Student: One residue of this target catches my eye: a histidine in a glycine-rich loop, beside a binder strand that carries several acidic residues. The target is an NAD-binding protein from Actinomycetes, perhaps only one domain of it: MLAAGPEELRERVAPVFAAVGSRTLWVSERPGDGHRLKLTANAWILSITAAAAQSVALADRLGLDPRLFLKAIAGAPADSAYAQLKGRNMIEGVFEPAFALGGAVKDAELILDTVRGAGLDERLIRAVHDQFRSAARAGHAEEDMAAVIRATRGEGSRTARSGLP
The binder is a minibinder of 89 residues, and it starts as: GFSIPNEGDLEDGVLMLFADEEESSPFPEPFIVAELDETEIDIEIDAPTKEEAIEIARKLAEEFEKMGYPLLDEDGNEITFEEFEEELQ

In silico complex, binder last:
């Protein structure tokens, strides 16, 4: 749970938050900062998913078993439980939505606007957004966000360049 | 995720439960955001399933009711959790 608000309210509500069994991070005294930190975490999750797609697709195109990529990072400092989860879905072709790719496009647009307004370099988030949007335009908005790998592989745009027999 | 706006600003104990039934969470676990100010407590619950979100909302509503903070609908009227749950259907 991410919580923000005046310190005197924390003592009143802390027993309630404990009763629901979730760990609470008190972000700040400013209301709205809980949602700001959620947006920051969403930027991380979308970026991990896009990066996992890149590594899985690269391993496959180089003639490797992409499961070896997931094994190579497992338990190492470069590992991510989310990359393991989404990477397995990408390899197995399982795109039943846990989080719809269309939702990832919307989140990436909000994150991109926020990055711009904060004066940060937008190039990473713009690339992430572009890949999610490309997959959505190709008809995958109702699939899990892991379907971003379809844009990574160049599905839907390959015919003009590689249509030779 | 579930979301119900609250427009009833009372001096004490306004609980708003926020759940958007059309959006799931990108997190594999429930993700809860609470924003607190002097007049209200807004809680957004994003969970992998609607059933998980409803159960968390139920526990929150029960505990806040014990503290004297009744659940309100978007018109500012007191509502039971069962009535809130029916509105999500």
């Amino acid at each position: 749970m991410l919580a923000a608000g005046p310190e005197e309210l924390r003592e009143r509500v802390a027993p309630v938050f404990a009763a629901v069994g979730s760990r609470t991070l008190w972000v700040s005294e400013r209301p709205g900062d809980g949602h700001r930190l959620k947006l920051t975490a969403n930027a991380w999750i979308l970026s991990i998913t896009a990066a996992a797609a890149q590594s899985v697709a690269l391993a496959d195109r180089l003639g490797l078993d992409p499961r070896l990529f997931l094994k190579a990072i497992a338990g190492a400092p470069a590992d991510s439980a989310y990359a393991q989860l989404k990477g397995r879905n990408m390899i197995e072709g399982v795109f039943e939505p846990a989080f719809a790719l269309g939702g990832a496009v919307k989140d990436a647009e909000l994150i991109l606007d926020t990055v711009r307004g904060a004066g940060l370099d937008e190039r990473l988030i713009r690339a992430v957004h572009d890949q999610f949007r490309s997959a959505a335009r190709a008809g995958h908005a109702e699939e899990d966000m892991a379907a971003v790998i379809r844009a990574t592989r160049g599905e839907g745009s390959r015919t003009a360049r590689s249509g030779l027999p | 995720g579930f979301s119900i706006p609250n427009e009833g600003d009372l001096e004490d104990g306004v609980l708003m439960l926020f759940a958007d039934e059309e959006e799931s969470s990108p997190f594999p676990e429930p993700f809860i955001v609470a924003e607190l100010d002097e007049t209200e407590i807004d809680i957004e619950i994003d969970a992998p399933t609607k059933e998980e979100a409803i159960e968390i909302a139920r526990k929150l509503a029960e505990e806040f009711e014990k503290m004297g903070y009744p659940l309100l609908d978007e018109d500012g009227n007191e509502i039971t959790f069962e009535e809130f749950e029916e509105e999500l259907q």
What holds the two together there?

Tutor: That histidine is the target's H35. In the starting model, the side chain of the binder's E35 hydrogen-bonds to it and to the backbone of the target's G32 and G34. Next door, the binder's strand pairs with the target's first strand, around L2 and A4, and the binder's helix lies over target helix residues such as V16 and V20. These structures are computed, and so is every verdict on whether an edit strengthens, weakens or preserves binding; nothing here is measured.

Student: The first trial is L60A, on the binder's helix. What does L60 do there?

Tutor: It rests against the target's V20. With alanine, the modelled interaction gets stronger, so L60A joins the parent. A60 only grazes V16 and V20, while the binder's L10 now reaches R12 and I56 reaches V20. Perhaps the smaller side chain lets its neighbors sit closer.

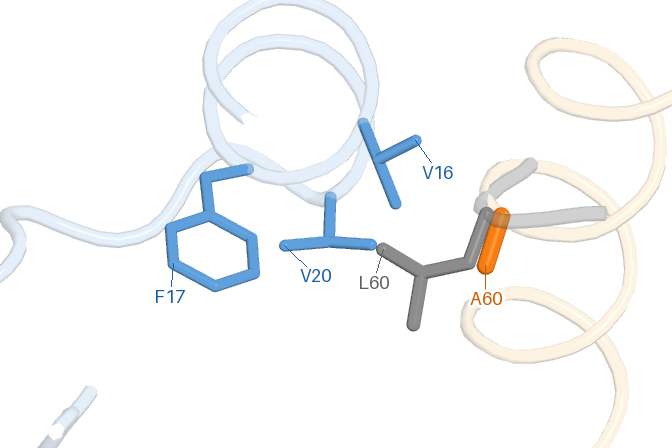
L60A, with the old side chain in gray, the new one in orange and the target's V16, F17 and V20 in blue. These views use one predicted model apiece and draw its polar contacts as dashes; the text goes by what most predictions agree on, which may be fewer bonds.

Student: Next is G1A, at the binder's first residue. That adds a single methyl group.

Tutor: G1 pairs backbone to backbone with the target's A98. The edit is expected to reduce affinity, and the parent stays as it is. A1 has no lasting contact with the target, and the binder's E35 and D37 lose their packing against G34 and P31. The missing hydrogen bond is a likely part of the cost.

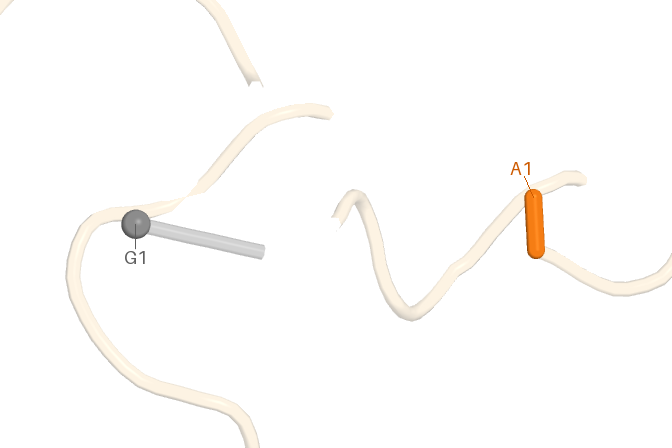
G1A, with the old binder laid onto the new pose and no target residue close enough to be drawn.

Student: Then S24Y, in a binder loop. S24 is small, and tyrosine brings a large ring.

Tutor: S24 sits against the target's F99. Once tyrosine replaces it, the modelled interaction weakens, so the edit is dropped. Y24 only skims A98 and F99. A34 and L36 pick up M1 and G5, but L10 lets go of R12, F27 of A41 and P28 of Y82. The bulky ring probably finds no good place here and disturbs its neighbors.

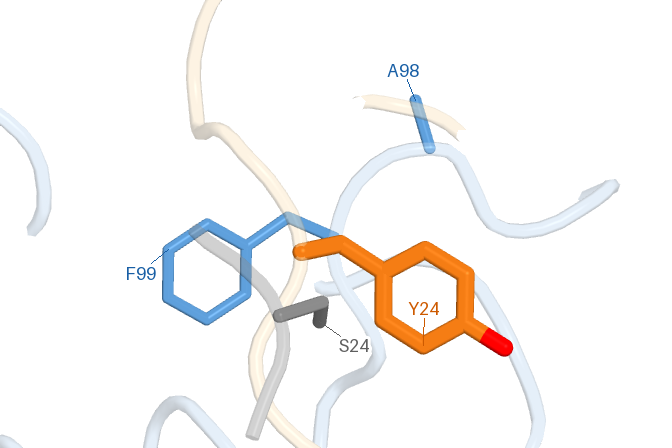
S24Y beside the target's A98 and F99.

Student: L10G comes next, also in a loop. What would glycine take away?

Tutor: L10 lies against the target's R12, and its backbone hydrogen-bonds to the same residue. Predicted affinity falls with glycine, and the parent is kept. G10 holds on to neither contact, and P28 loses Y82 as well. Glycine has no side chain to pack with, which may be why the loop lets go.

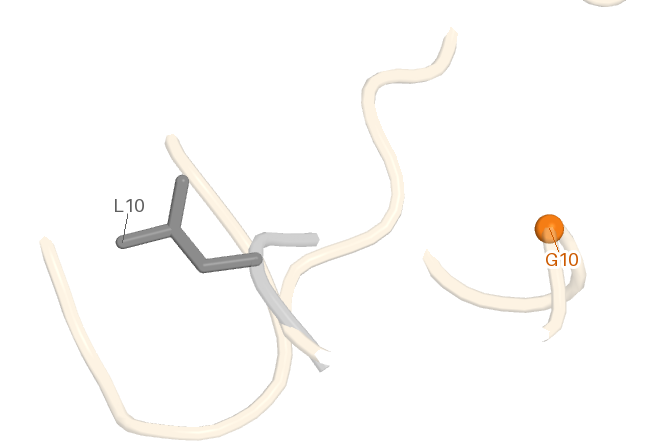
L10G, with the old binder laid onto the new pose and no target residue close enough to be drawn.

Student: Now P26T, in the loop near the target's F99. Threonine is about as small but can hydrogen-bond.

Tutor: P26 packs against I45 and F99, and its backbone hydrogen-bonds to Y82. The edit is expected to leave affinity about where it was, so it isn't carried forward. T26 keeps the bond to Y82 and the contact with F99, swaps I45 for L46 and M145, and gains a side-chain hydrogen bond to N42. Elsewhere, L10 gains L9 and E35 loses G34. The gains and losses may simply balance.

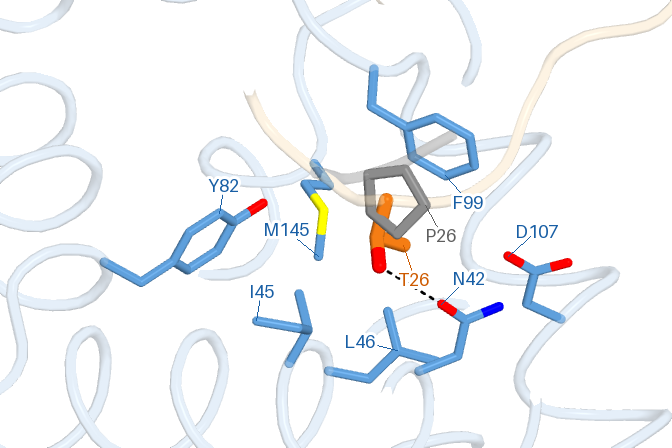
P26T among the target's N42, I45, L46, Y82, F99, D107 and M145.

Student: F27P is one residue along. What is the phenylalanine touching?

Tutor: F27 lies across the target's K38, A41 and I45. Proline makes the modelled interaction weaker, and F27 stays in the parent. P27 merely brushes A98, while P26 loses both Y82 and F99, and P28 loses Y82. Proline is smaller and has no aromatic ring, so it probably can't fill the space F27 occupies.

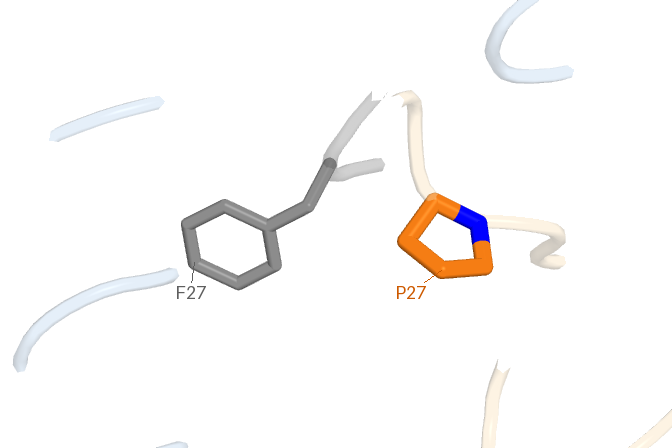
F27P, with the old binder laid onto the new pose and no target residue close enough to be drawn.

Student: N6L is on the binder's first strand. Does N6 reach the target at all?

Tutor: No, it has no lasting contact. Even so, the edit is expected to enhance affinity, and L6 enters the parent. L6 doesn't touch the target either, so the contacts don't explain the gain. An effect on the binder's own fold is possible, but nothing here shows it.

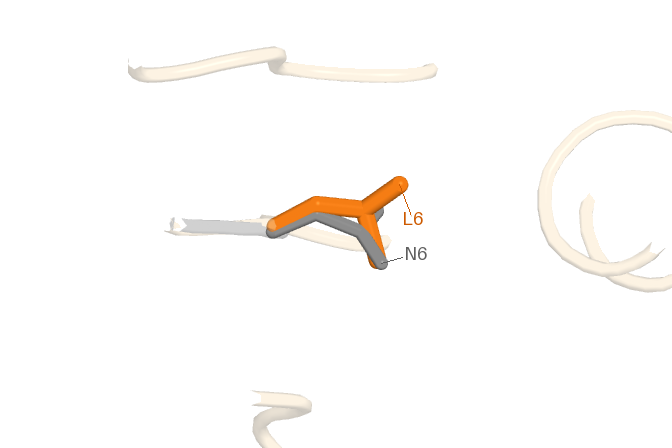
N6L, with no target residue close enough to be drawn.

Student: I56P puts a proline in the binder's helix, where proline is often unwelcome.

Tutor: I56 packs against the target's V20. The prediction barely moves: binding is modelled as about equal, and the parent keeps I56. P56 touches V20 only lightly, though A34 gains a contact with A3. The contact at V20 may simply count for little.

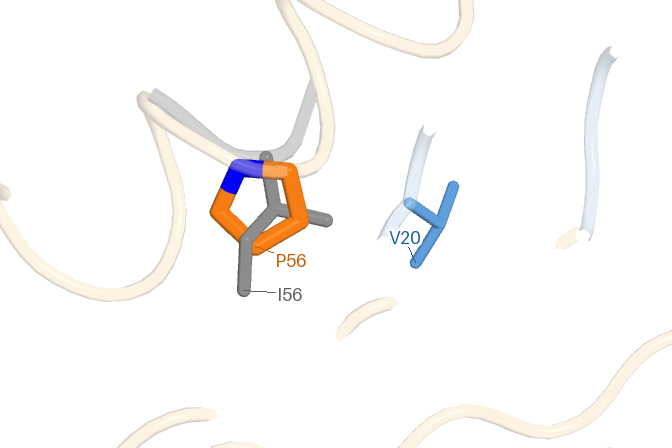
I56P beside the target's V20.

Student: The next trial makes three edits at once: F27Y, E35D and E38P. What do the old residues do?

Tutor: F27 now packs against A41, N42 and I45. E35 packs against G32, G34 and H35, with side-chain hydrogen bonds to H35 and to the backbone of all three. E38 just grazes L9. Together, the edits make the modelled interaction stronger, and all three are carried forward. Y27 keeps I45 and hydrogen-bonds to N42, D35 keeps its bonds and adds one to the backbone of D33, and P38 packs against L9. On the other side, L10 loses V13 and E44 loses its bond to H35. The added hydrogen bonds may help, but this trial can't say which edit deserves the credit.

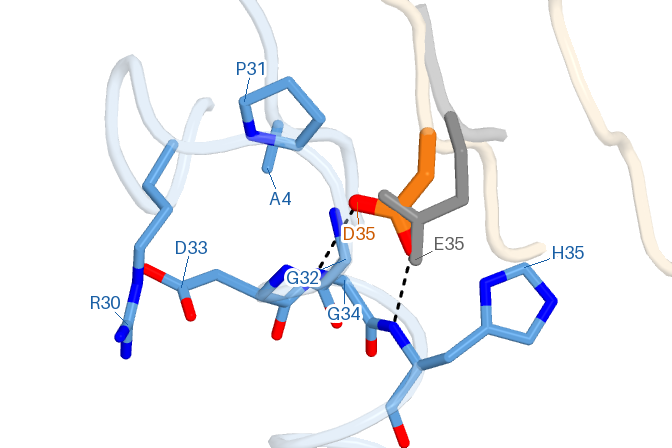
E35D, one of three edits in this trial, near the target's A4, R30, P31, G32, D33, G34 and H35.

Student: A34P is on the binder's central strand. What is A34 doing?

Tutor: Its backbone pairs with the target's L2 and A4, and its small side chain sits against F17. Proline is expected to reduce affinity by a large margin, so A34 remains. The model no longer settles on a pose it can trust. A likely reason is that proline has no backbone N–H to offer a paired strand.

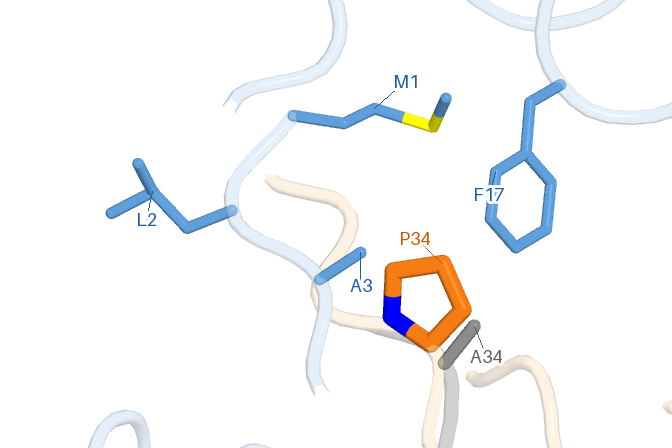
A34P near the target's M1, L2, A3 and F17.

Student: Another group of three: I32L, L36F and F64Y. All swap one bulky side chain for another.

Tutor: I32 pairs with L2 and packs against M1 and V20. L36 pairs with A4 and fills a greasy patch of G5, L9, V13 and W26, and F64 rests on V16. As a set, the edits weaken the modelled interaction, and none is kept. L32 and Y64 hold the same contacts, while F36 adds A4, P6 and F17 to its packing. L10 and M67 gain V13 and P15. The contacts grow, so they don't explain the loss, and the blame can't be assigned to one edit.

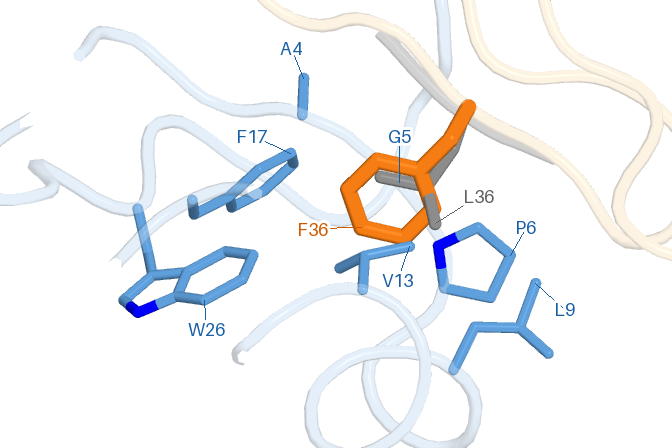
L36F, one of three edits in this trial, near the target's A4, G5, P6, L9, V13, F17 and W26.

Student: F64I changes that helix position alone.

Tutor: F64 still packs against the target's V16. Isoleucine is expected to reduce affinity, so the parent keeps F64. I64 meets V16 too, L10 gains R12, and I41 loses V13. Isoleucine lacks the ring and is smaller, so it may cover less surface, though the contacts show little of this.

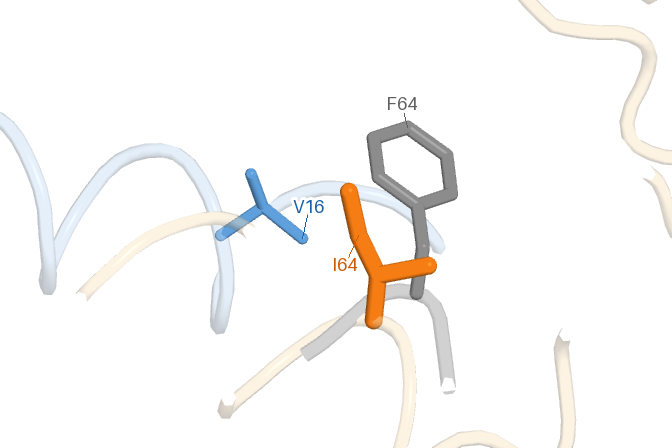
F64I beside the target's V16.

Student: Back to the loop with P26F. This time the new side chain is large and aromatic.

Tutor: P26 packs against F99 and keeps its backbone bond to Y82. The modelled interaction gets weaker with phenylalanine, and P26 stays. Yet F26 keeps both contacts and adds N42, I45, L46, D107 and M145. More contacts don't guarantee a better prediction; such a big side chain may be crowded here.

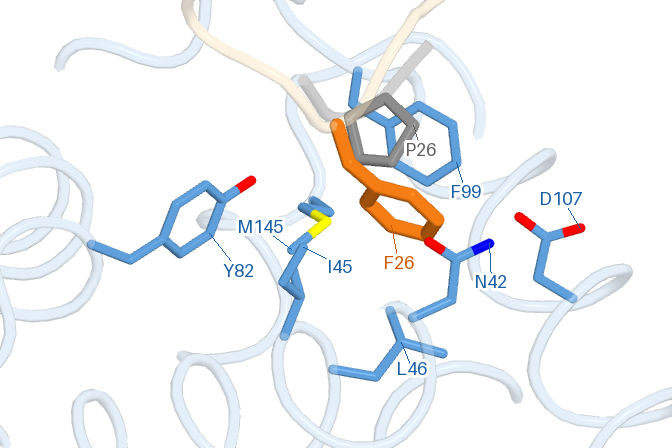
P26F among the target's N42, I45, L46, Y82, F99, D107 and M145.

Student: A34L revisits the central strand. Unlike proline, leucine can keep the strand pairing.

Tutor: A34 still pairs with L2 and A4 and touches F17. Predicted affinity drops sharply, and the parent is unchanged. L34 does keep the pairing and F17, and adds M1, while L10 gains L9. But I41 loses F17 and K59 loses A19. The extra bulk probably pushes its neighbors off the target.

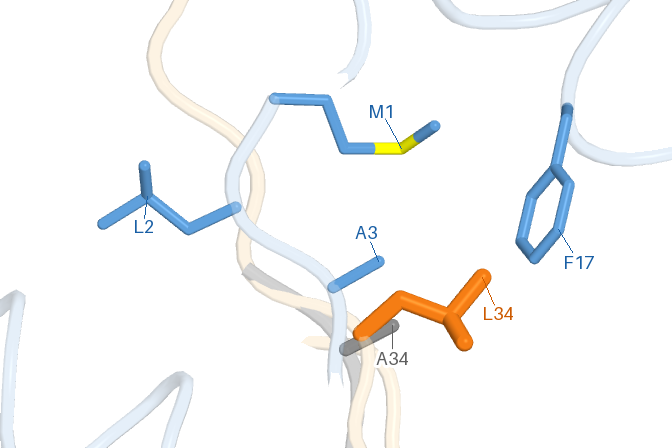
A34L near the target's M1, L2, A3 and F17.

Student: The next three edits come together: D35E, D46T and K59E. Two of them change charge.

Tutor: D35 bonds to H35 and to the backbone of G32, D33, G34 and H35. D46 forms a salt bridge with K38, and K59 lies on A19. The combination is expected to reduce affinity, so all three are discarded. E35 loses the bond to D33 and its packing on G34, T46 only skims K38, and E59 stays on A19. Beyond the edited sites, G1 loses A98 and D37 loses P31. Uncharged threonine can't form the salt bridge, a plausible cost, but the edits aren't separated.

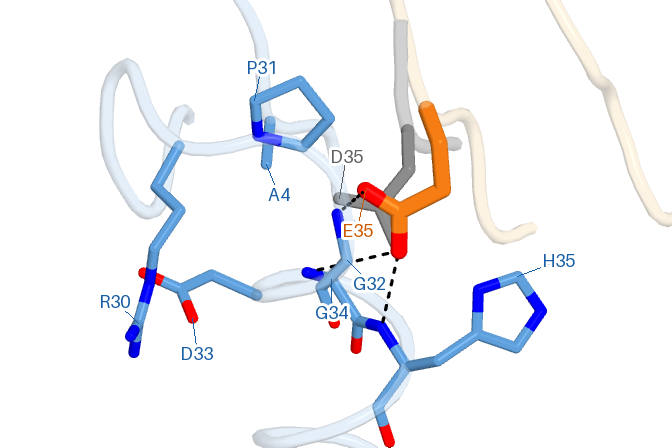
D35E, one of three edits in this trial, near the target's A4, R30, P31, G32, D33, G34 and H35.

Student: L36S puts a small polar residue where L36 packs.

Tutor: L36 pairs with A4 and sits among G5, L9, V13 and W26. Serine makes the modelled interaction weaker, and L36 is retained. S36 keeps the pairing but loses all that packing; V33 and P38 gain L2 and P6. A short polar side chain likely suits this greasy patch poorly.

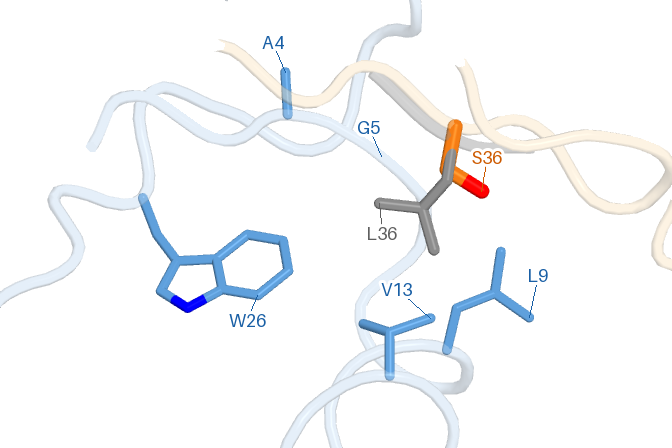
L36S near the target's A4, G5, L9, V13 and W26.

Student: And Y27D, which trades a ring for a charge?

Tutor: Y27 hydrogen-bonds to the target's N42 and packs against I45. Aspartate is expected to reduce affinity greatly, so Y27 stays. D27 has no lasting contact, D35 loses G34 and its bond to D33, and E23 lies near the like-charged D107. E44 does regain H35. The short, charged side chain probably can't replace the ring's packing.

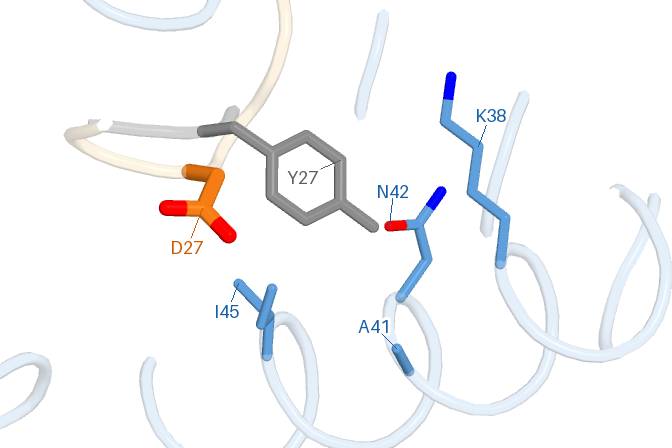
Y27D near the target's K38, A41, N42 and I45.

Student: Which design is the best overall, then?

Tutor: The one carrying L60A, N6L, F27Y, E35D and E38P. Its modelled interaction is far stronger than the starting design's, and its sequence is: GFSIPLEGDLEDGVLMLFADEEESSPYPEPFIVADLDPTEIDIEIDAPTKEEAIEIARKAAEEFEKMGYPLLDEDGNEITFEEFEEELQ

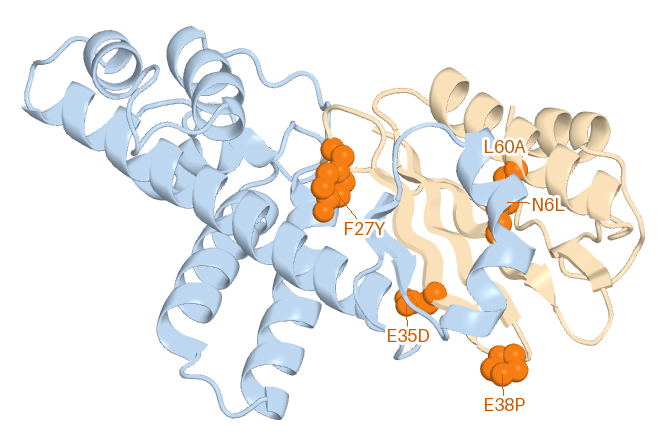
The whole final complex, with the target in pale blue, the binder in pale orange and the side chains that differ from the start as orange spheres.

Student: So what does this target want from a binder?

Tutor: The predictions favor a strand that pairs with the target's L2 and A4. Position 34 on it should stay small and able to pair: proline and leucine both cost a lot. Position 36 wants a greasy side chain for L9, V13 and W26. Serine is weaker there, and phenylalanine was tried only alongside other edits.

Position 27 wants an aromatic ring near I45, since proline and aspartate both lose; whether tyrosine beats phenylalanine is unresolved. At 26, proline and threonine look equal and phenylalanine looks worse. Glycine at 1, leucine at 10 and serine at 24 each beat the one alternative tried.

An acid at 35 suits H35 and its loop, with aspartate versus glutamate still open. Acids at 44 and 46 face K38, though losing the one at 46 was tested only in a group. On the helix, keep phenylalanine at 64 and alanine at 60, while 56 looks tolerant. The benefit of leucine at 6 is unexplained by contacts.

Above all, avoid bulk at 34, polarity at 36 and charge at 27, and don't assume that a longer list of contacts means a stronger predicted interaction.